A minibinder for a bacterial FAS1-like dehydratase domain-containing protein

Target sequence: MLDKNAIGRSSPPTLNEVEKGSIRRFAEAIGDYNPIYYDEEYARASGYPTIVAPPTFPASFHSAADLRELLGVGIKSLLHAEQGFEYERPIFAGDRIYVATKVADVLERSGPAGRMDVAVIEDEGRDEEGNLVFRARRTLIVRAAKENA

Starting binder: VIRGYIRLKDKEDDEIIEIEVEVEVDVEDNGDGTVTVTLTATLGGRTKTVTYVIRAEDAEVEIYFLLLRILNKFFLPVFERYRRRRLRRRRRR

In silico complex, binder last:
């Protein structure tokens, strides 16, 4: 059902400023109260240069991507099959990261309810000098709204 | 089953630090407007299970946040190892 021509579609980079408040709000939202996300003196005493963003923090980044536009269909539901992160270094408060999203793959799988569309979405974050900071990968089971009949 | 992974490859170091976790999410409808959500995380041969009762109307968002929470706790040691390497390099390795 998903169009294989979607493979390779990408968003332009969008600047994300990693502020202490953004890190705090994300950590609170997921319920992780480790002081390294909240207290700069504690983080420095622990050996970090400043407050560190949680390892899953890239899930909160904004990109110009609209999954409907990238995949070319309306989306009724999404299920996560994979959530992965590759880092060149941790993200810290004060970082400025350009984030872009692309469709890395589209495929069909057989499941209990019949055919399932699977999308592999990759996010890429680069600093202002163009250096790679992270890649994030989501493998999603997608149910398209237009194809529900 | 959800596959979670983290990999860190420091540009100044050839070593790779990585963790892979499998998370199984089970949702049982209690029939009273709530659901029981059980997350079972497996790392190597170790298993950790947590169970929550949440409102059915909030389930999609809350389950995703619970997934991120459990992944975050398993992934943090990768950053701790990176931190230790940085301290060693500042001591002129």
């Amino acid at each position: 059902m998903l169009d294989k021509n979607a493979i390779g579609r990408s968003s332009p980079p969008t600047l994300n400023e990693v502020e202490k408040g953004s890190i705090r709000r994300f950590a609170e939202a997921i319920g992780d109260y480790n002081p390294i996300y909240y207290d700069e003196e504690y983080a420095r005493a622990s050996g970090y240069p400043t407050i560190v963003a949680p390892p899953t923090f890239p899930a909160s980044f904004h990109s110009a991507a609209d999954l409907r536009e990238l995949l070319g269909v309306g989306i009724k539901s999404l299920l996560h099959a994979e959530q992965g992160f590759e880092y060149e270094r941790p993200i810290f408060a004060g970082d400025r990261i350009y984030v872009a999203t692309k469709v890395a793959d589209v495929l069909e799988r057989s499941g209990p309810a019949g055919r399932m569309d699977v999308a592999v979405i990759e996010d890429e974050g680069r600093d202002e000098e163009g250096n790679l900071v992270f890649r994030a990968r989501r493998t999603l089971i997608v149910r398209a709204a237009k194809e529900n009949a | 089953v959800i596959r979670g992974y983290i990999r860190l490859k420091d540009k100044e170091d050839d070593e790779i630090i990585e963790i892979e976790v499998e998370v199984e999410v089970d949702v049982e409808d209690n029939g009273d407007g709530t659901v029981t959500v059980t997350l079972t995380a497996t790392l190597g041969g170790r298993t950790k299970t947590v169970t929550y009762v949440i409102r059915a109307e909030d389930a999609e968002v809350e389950i995703y946040f619970l997934l991120l929470r459990i992944l975050n706790k398993f992934f943090l040691p990768v950053f701790e190892r990176y931190r230790r390497r940085r301290l060693r390099r500042r001591r002129r390795r």

All structures here are computed, as is every verdict on whether an edit strengthens, weakens or maintains binding; nothing is measured.

1. The first variant puts serine in place of the binder's Tyr5, tyrosine in place of Leu76 and isoleucine in place of Tyr82. On the target, Tyr5 lies against Glu82 and Gly84, Leu76 against Ile36 and Pro55, and Tyr82 against Pro90. Predicted affinity decreases, so the starting binder stays. Ser5 keeps the backbone hydrogen bonds to the target's Gln83 and Phe85 but loses the ring's packing, Tyr76 only grazes the surface, and Ile82 makes no lasting contact. Any of these losses could be responsible.

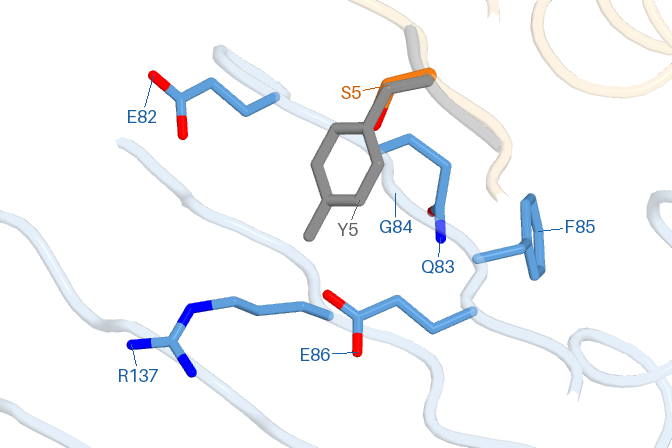
Serine in place of binder Tyr5 near target Glu82, Gln83, Gly84 and Phe85, with the old side chain gray, the new one orange and target residues blue. The close-ups each come from a single predicted structure, whose polar contacts are dashed; the description keeps to bonds found in a majority of the models.

2. Along the binder's helix, glycine goes in place of Leu71, serine in place of Lys73 and phenylalanine in place of Tyr82. Leu71 rests on the target's Gln83, Lys73 brushes its Asp32, and Tyr82 meets its Pro90. The combination is predicted to be severely damaging and is dropped. No reliable binding mode emerges, so new contacts cannot be read. Glycine is a reasonable suspect, since it removes a packing side chain and tends to destabilize helices.

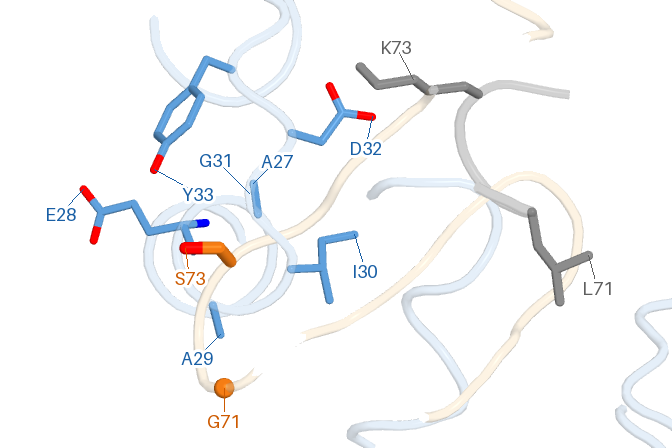
Glycine in place of binder Leu71 and serine in place of Lys73, overlaid on the earlier design's pose near target Ile30, Gly31 and Asp32.

3. The binder takes glutamine in place of Arg7, alanine in place of Leu8 and valine in place of Phe79. Arg7 pairs through its backbone with the target's Phe85 and Tyr87. Leu8 and Phe79 both contact the target's Tyr87 and Pro90, with Phe79 also reaching Val52 and Pro55. This variant underperforms badly in silico and is discarded. Gln7 preserves the pairing, but Ala8 and Val79 hardly reach the target. Shrinking two side chains that share one hydrophobic patch probably leaves it uncovered.

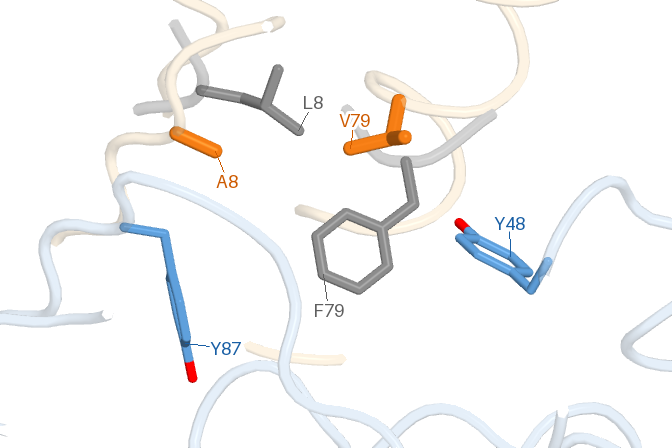
Valine in place of binder Phe79 and alanine in place of Leu8 near target Tyr48 and Tyr87, with the old binder overlaid on the new pose.

4. Here the binder has isoleucine in place of Leu76, which touches the target's Ile36 and Pro55, and arginine in place of Leu87, which has no stable target contact. The pair is predicted to be tolerated, without a gain, and is not kept. Ile76 meets the same two partners, as suits an equally sized hydrophobic residue, and Arg87 stays out of the interface.

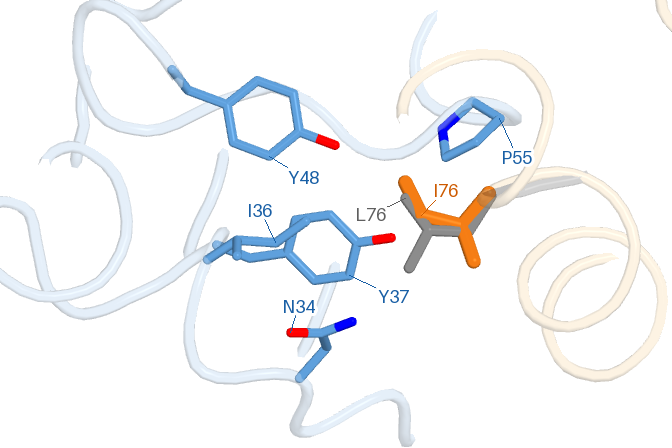
Isoleucine in place of binder Leu76 beside target Ile36, Tyr37 and Pro55.

5. The next binder edits are tyrosine in place of Arg3, tyrosine in place of Gly4 and histidine in place of Arg83. Arg3 forms a salt bridge with the target's Glu82, Gly4 skims its Gln83, and Arg83 lies along its Ser46, Gly47 and Tyr48. Predicted affinity falls, and the edits are rejected. His83 still hydrogen-bonds to its loop, while Tyr3 loses the salt bridge. Tyr4 now presses on the target's Gln83, and the binder's Tyr64 loses its contacts with that residue and His80. Crowding by the new ring is one possible explanation.

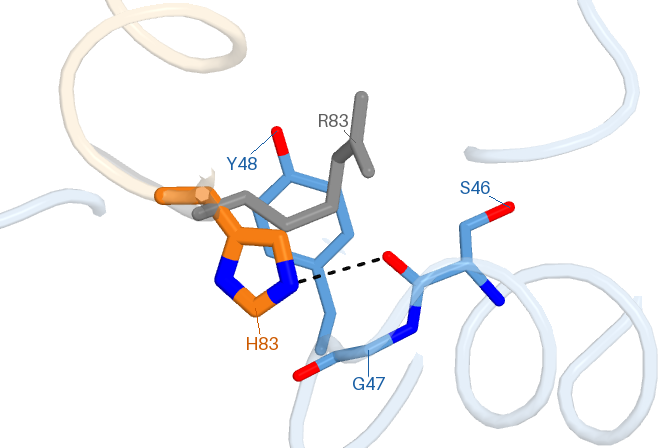
Histidine in place of binder Arg83 beside target Ser46, Gly47 and Tyr48.

6. This variant carries leucine in place of the binder's Ile2, which sits on the target's Ala81, and methionine in place of Phe65, at the fringe of the target's Ala29 and Ile30. Predicted affinity is essentially unchanged, so the starting binder remains. Leu2 shifts to the target's His80 and Gln83, and Met65 settles on Ala29. Both positions seem to accept another hydrophobic side chain.

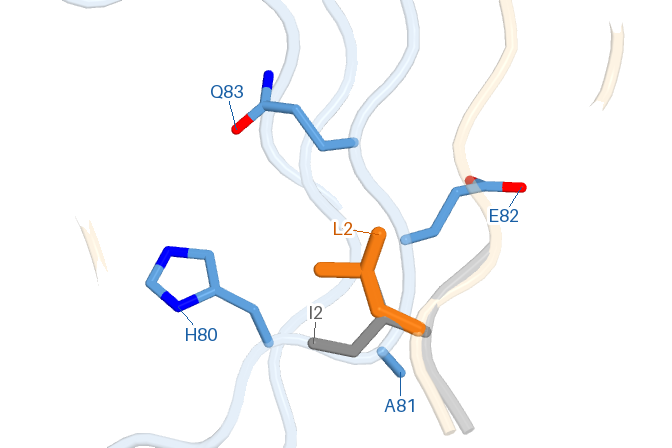
Leucine in place of binder Ile2 along target His80, Ala81, Glu82 and Gln83.

7. The binder receives histidine in place of Ile6, valine in place of Leu71 and methionine in place of Phe75. Ile6 contacts the target's Tyr87, Leu71 its Gln83, and Phe75 its Pro55, Thr56 and Phe85. A large drop in predicted affinity rules the variant out. The binder shifts, losing backbone hydrogen bonds to the target's Gln83 and Phe85. His6 leaves Tyr87, Val71 moves to Thr56, and Met75 holds only Pro55 and Phe85. These three positions may together brace the strand pairing.

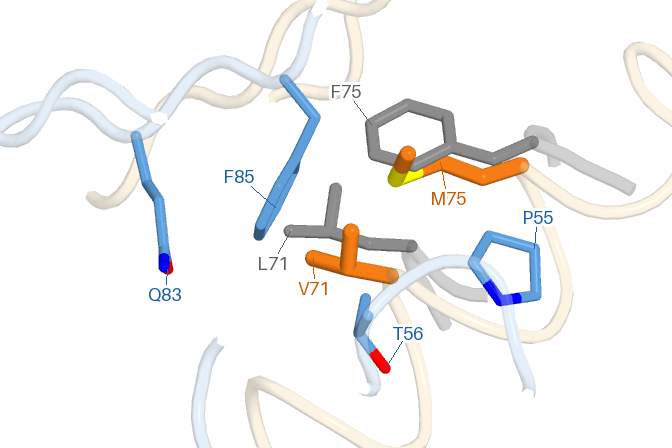
Methionine in place of binder Phe75 and valine in place of Leu71 near target Pro55, Thr56, Gln83 and Phe85.

8. Two binder aromatics change, with arginine in place of Tyr5 and histidine in place of Phe75. The tyrosine covers the target's Glu82 and Gly84, and the phenylalanine its Pro55, Thr56 and Phe85. The edits are predicted to be highly damaging and are set aside. Arg5 retains only backbone bonds, forming no salt bridge despite the nearby glutamates, and His75 scarcely meets Pro55. A smaller, polar ring is probably a poor match for this largely nonpolar site, though the loss of Tyr5 may contribute too.

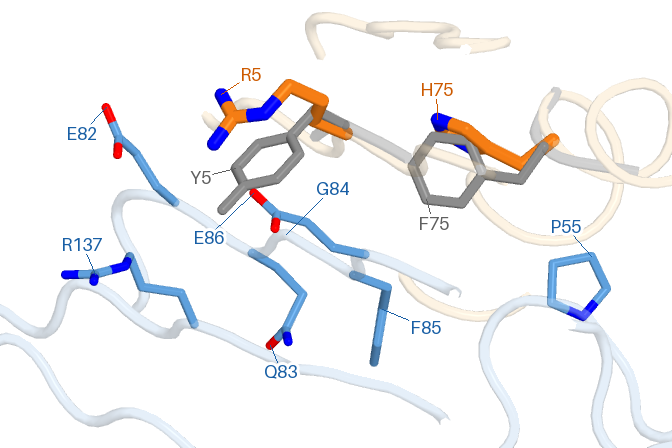
Arginine in place of binder Tyr5 and histidine in place of Phe75 near target Pro55, Glu82, Gly84 and Phe85.

9. Now the binder has methionine in place of Arg7, arginine in place of Tyr64 and alanine in place of Phe75. Arg7 belongs to the paired strand, Tyr64 touches the target's His80 and hydrogen-bonds to its Gln83, and Phe75 spans its Pro55, Thr56 and Phe85. Predicted affinity decreases sharply, and nothing is retained. Met7 keeps the pairing, Arg64 loses the hydrogen bond, and Ala75 reaches only Pro55. The binder's neighboring Leu76 also loses its packing, suggesting that Phe75 helps seat this stretch of helix.

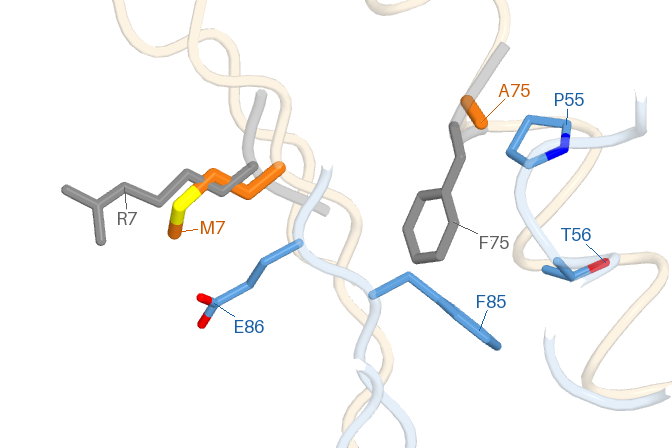
Methionine in place of binder Arg7 and alanine in place of Phe75 near target Pro55, Thr56, Phe85 and Glu86.

10. The binder's helix takes phenylalanine in place of Tyr64, histidine in place of Lys73 and glutamate in place of Arg83. Tyr64 hydrogen-bonds to the target's Gln83, Lys73 lightly touches its Asp32, and Arg83 bonds to the backbone of its Ser46. The set is predicted to be tolerated, leaving the starting binder as the best design so far. Phe64 lies on the target's Ala59 and His80, His73 makes no lasting contact, and Glu83 touches only Tyr48. Both hydrogen bonds appear dispensable, which argues against blaming positions 64 and 83 alone for earlier losses.

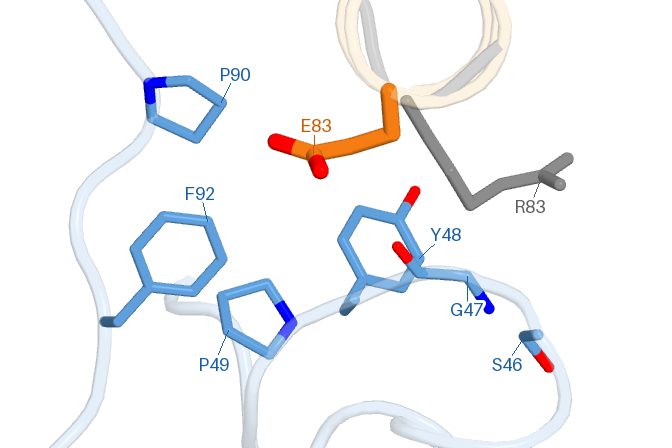
Glutamate in place of binder Arg83 near target Ser46, Gly47 and Tyr48.

11. This time the binder carries arginine in place of Lys9, whose backbone pairs with the target's Tyr87, and valine in place of Arg86, which has no regular target contact. The variant outperforms the starting binder in silico and becomes the best design so far. Arg9 keeps the backbone bond and adds a salt bridge to the target's Glu88, while Val86 stays clear of the target. The longer reach of arginine plausibly explains the gain, although the two edits are not tested separately.

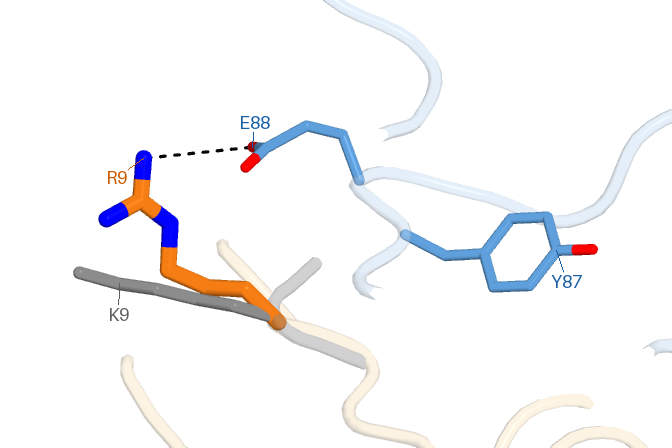
Arginine in place of binder Lys9 beside target Tyr87 and Glu88.

12. Onto that binder go glycine in place of Val1, histidine in place of Arg3 and valine in place of Ile70. Val1 grazes the target's Ala81, Arg3 makes the salt bridge to its Glu82, and Ile70 has no persistent target contact. Predicted affinity increases, and all three edits are carried forward. His3 keeps the backbone pairing and rests against Glu82 without a salt bridge, Gly1 and Val70 add no contacts, and the binder's Asn72 picks up the target's Pro54. These small differences do not clearly explain the gain.

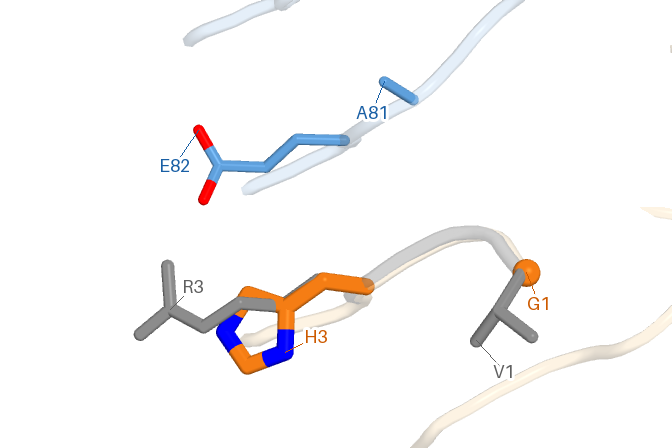
Histidine in place of binder Arg3 and glycine in place of Val1 beside target Ala81 and Glu82.

13. The updated binder gets leucine in place of Phe65, now resting on the target's Ile30, and isoleucine in place of Leu76, on its Ile36 and Pro55. The variant performs about equally in silico and is not adopted. Leu65 makes only glancing contact, and Ile76 again keeps both partners. As in variants 4 and 6, modest hydrophobic substitutions seem to fit here.

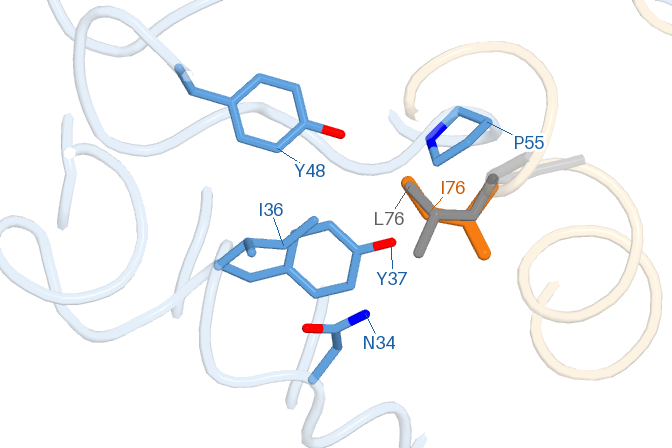
Isoleucine in place of binder Leu76 near target Ile36, Tyr37 and Pro55.

14. The binder now has arginine in place of His3, aspartate in place of Arg55 and glutamate in place of Arg81. His3 lies against the target's Glu82, while neither original arginine steadily touches the target. Predicted affinity holds level, so the best design so far stands. The salt bridge from position 3 returns, and the two acidic residues remain outside the interface. That bridge seems to count for little, and histidine alone is unlikely to explain variant 12.

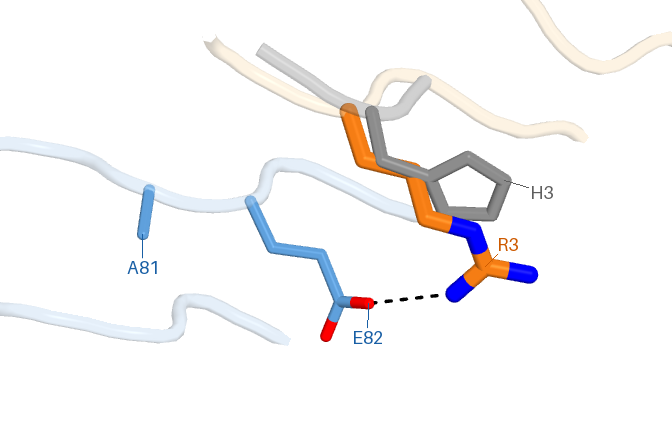
Arginine in place of binder His3 beside target Ala81 and Glu82.

15. This variant puts arginine in place of the binder's Lys11, which forms a salt bridge with the target's Glu88, and isoleucine in place of Phe79, which contacts the target's Val52, Pro55, Tyr87 and Pro90. Both edits together are predicted to be tolerated, but are not carried forward. Arg11 maintains the bridge, and Ile79 keeps both prolines while exchanging its other partners for Tyr48. Position 79 apparently needs no aromatic ring, so the loss in variant 3 may reflect valine's smaller size or the accompanying edits.

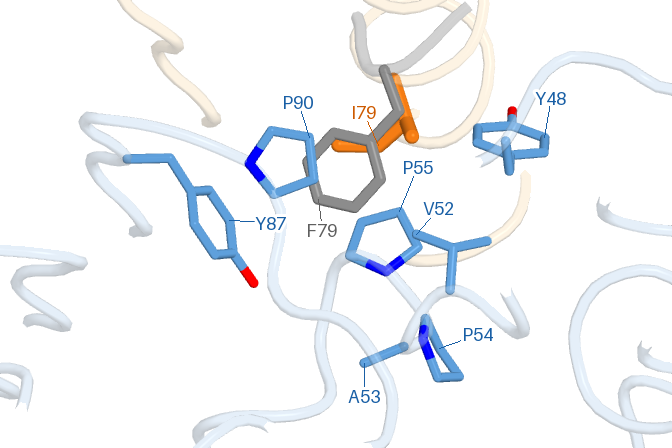
Isoleucine in place of binder Phe79 among target Tyr48, Val52, Pro55, Tyr87 and Pro90.

The best design overall is variant 12, which differs from the start by Gly1, His3, Arg9, Val70 and Val86.

Final binder: GIHGYIRLRDKEDDEIIEIEVEVEVDVEDNGDGTVTVTLTATLGGRTKTVTYVIRAEDAEVEIYFLLLRVLNKFFLPVFERYRRRVLRRRRRR

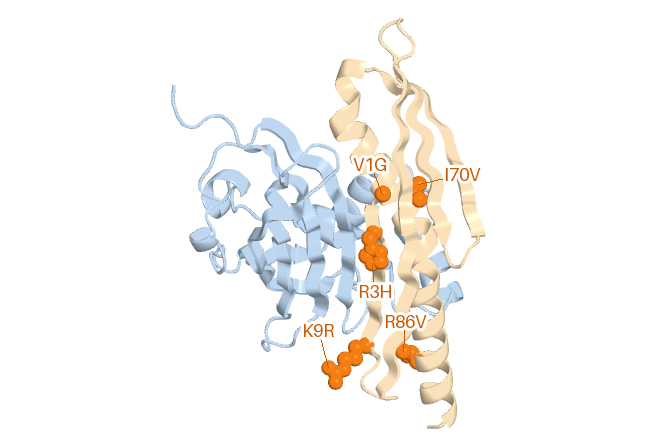
The whole final complex, with the target pale blue, the binder pale orange and the side chains that differ from the start as orange spheres.

The predictions favor a binder that pairs a strand, through the backbone of residues 3, 5, 7 and 9, with the target's Ala81 to Tyr87, and lays a helix alongside. On that strand they favor tyrosine at 5, sizable hydrophobic residues at 6 and 8, and basic residues at 9 and 11 near the target's Glu88. In the final model, the binder's Arg9 packs against that glutamate and Lys11 supplies the salt bridge.

On the helix they favor phenylalanine at 75, over the target's Pro55, Thr56 and Phe85, and leucine at 71. Position 76 takes leucine or isoleucine, 79 phenylalanine or isoleucine, and 64 tyrosine or phenylalanine, while 65, 73 and 83 are more permissive. The binder's Leu68 packs against the target's Phe26, Ile30 and Ala59, and its Asn72 hydrogen-bonds to Asp32, Tyr37 and Thr56; both look central, but neither is varied.

The predictions disfavor shrinking the hydrophobic side chains or making them polar, and possibly adding bulk at binder position 4. Every variant that replaces the binder's Tyr5, Leu71, Phe75 or Tyr82 fares worse, though always with other edits present.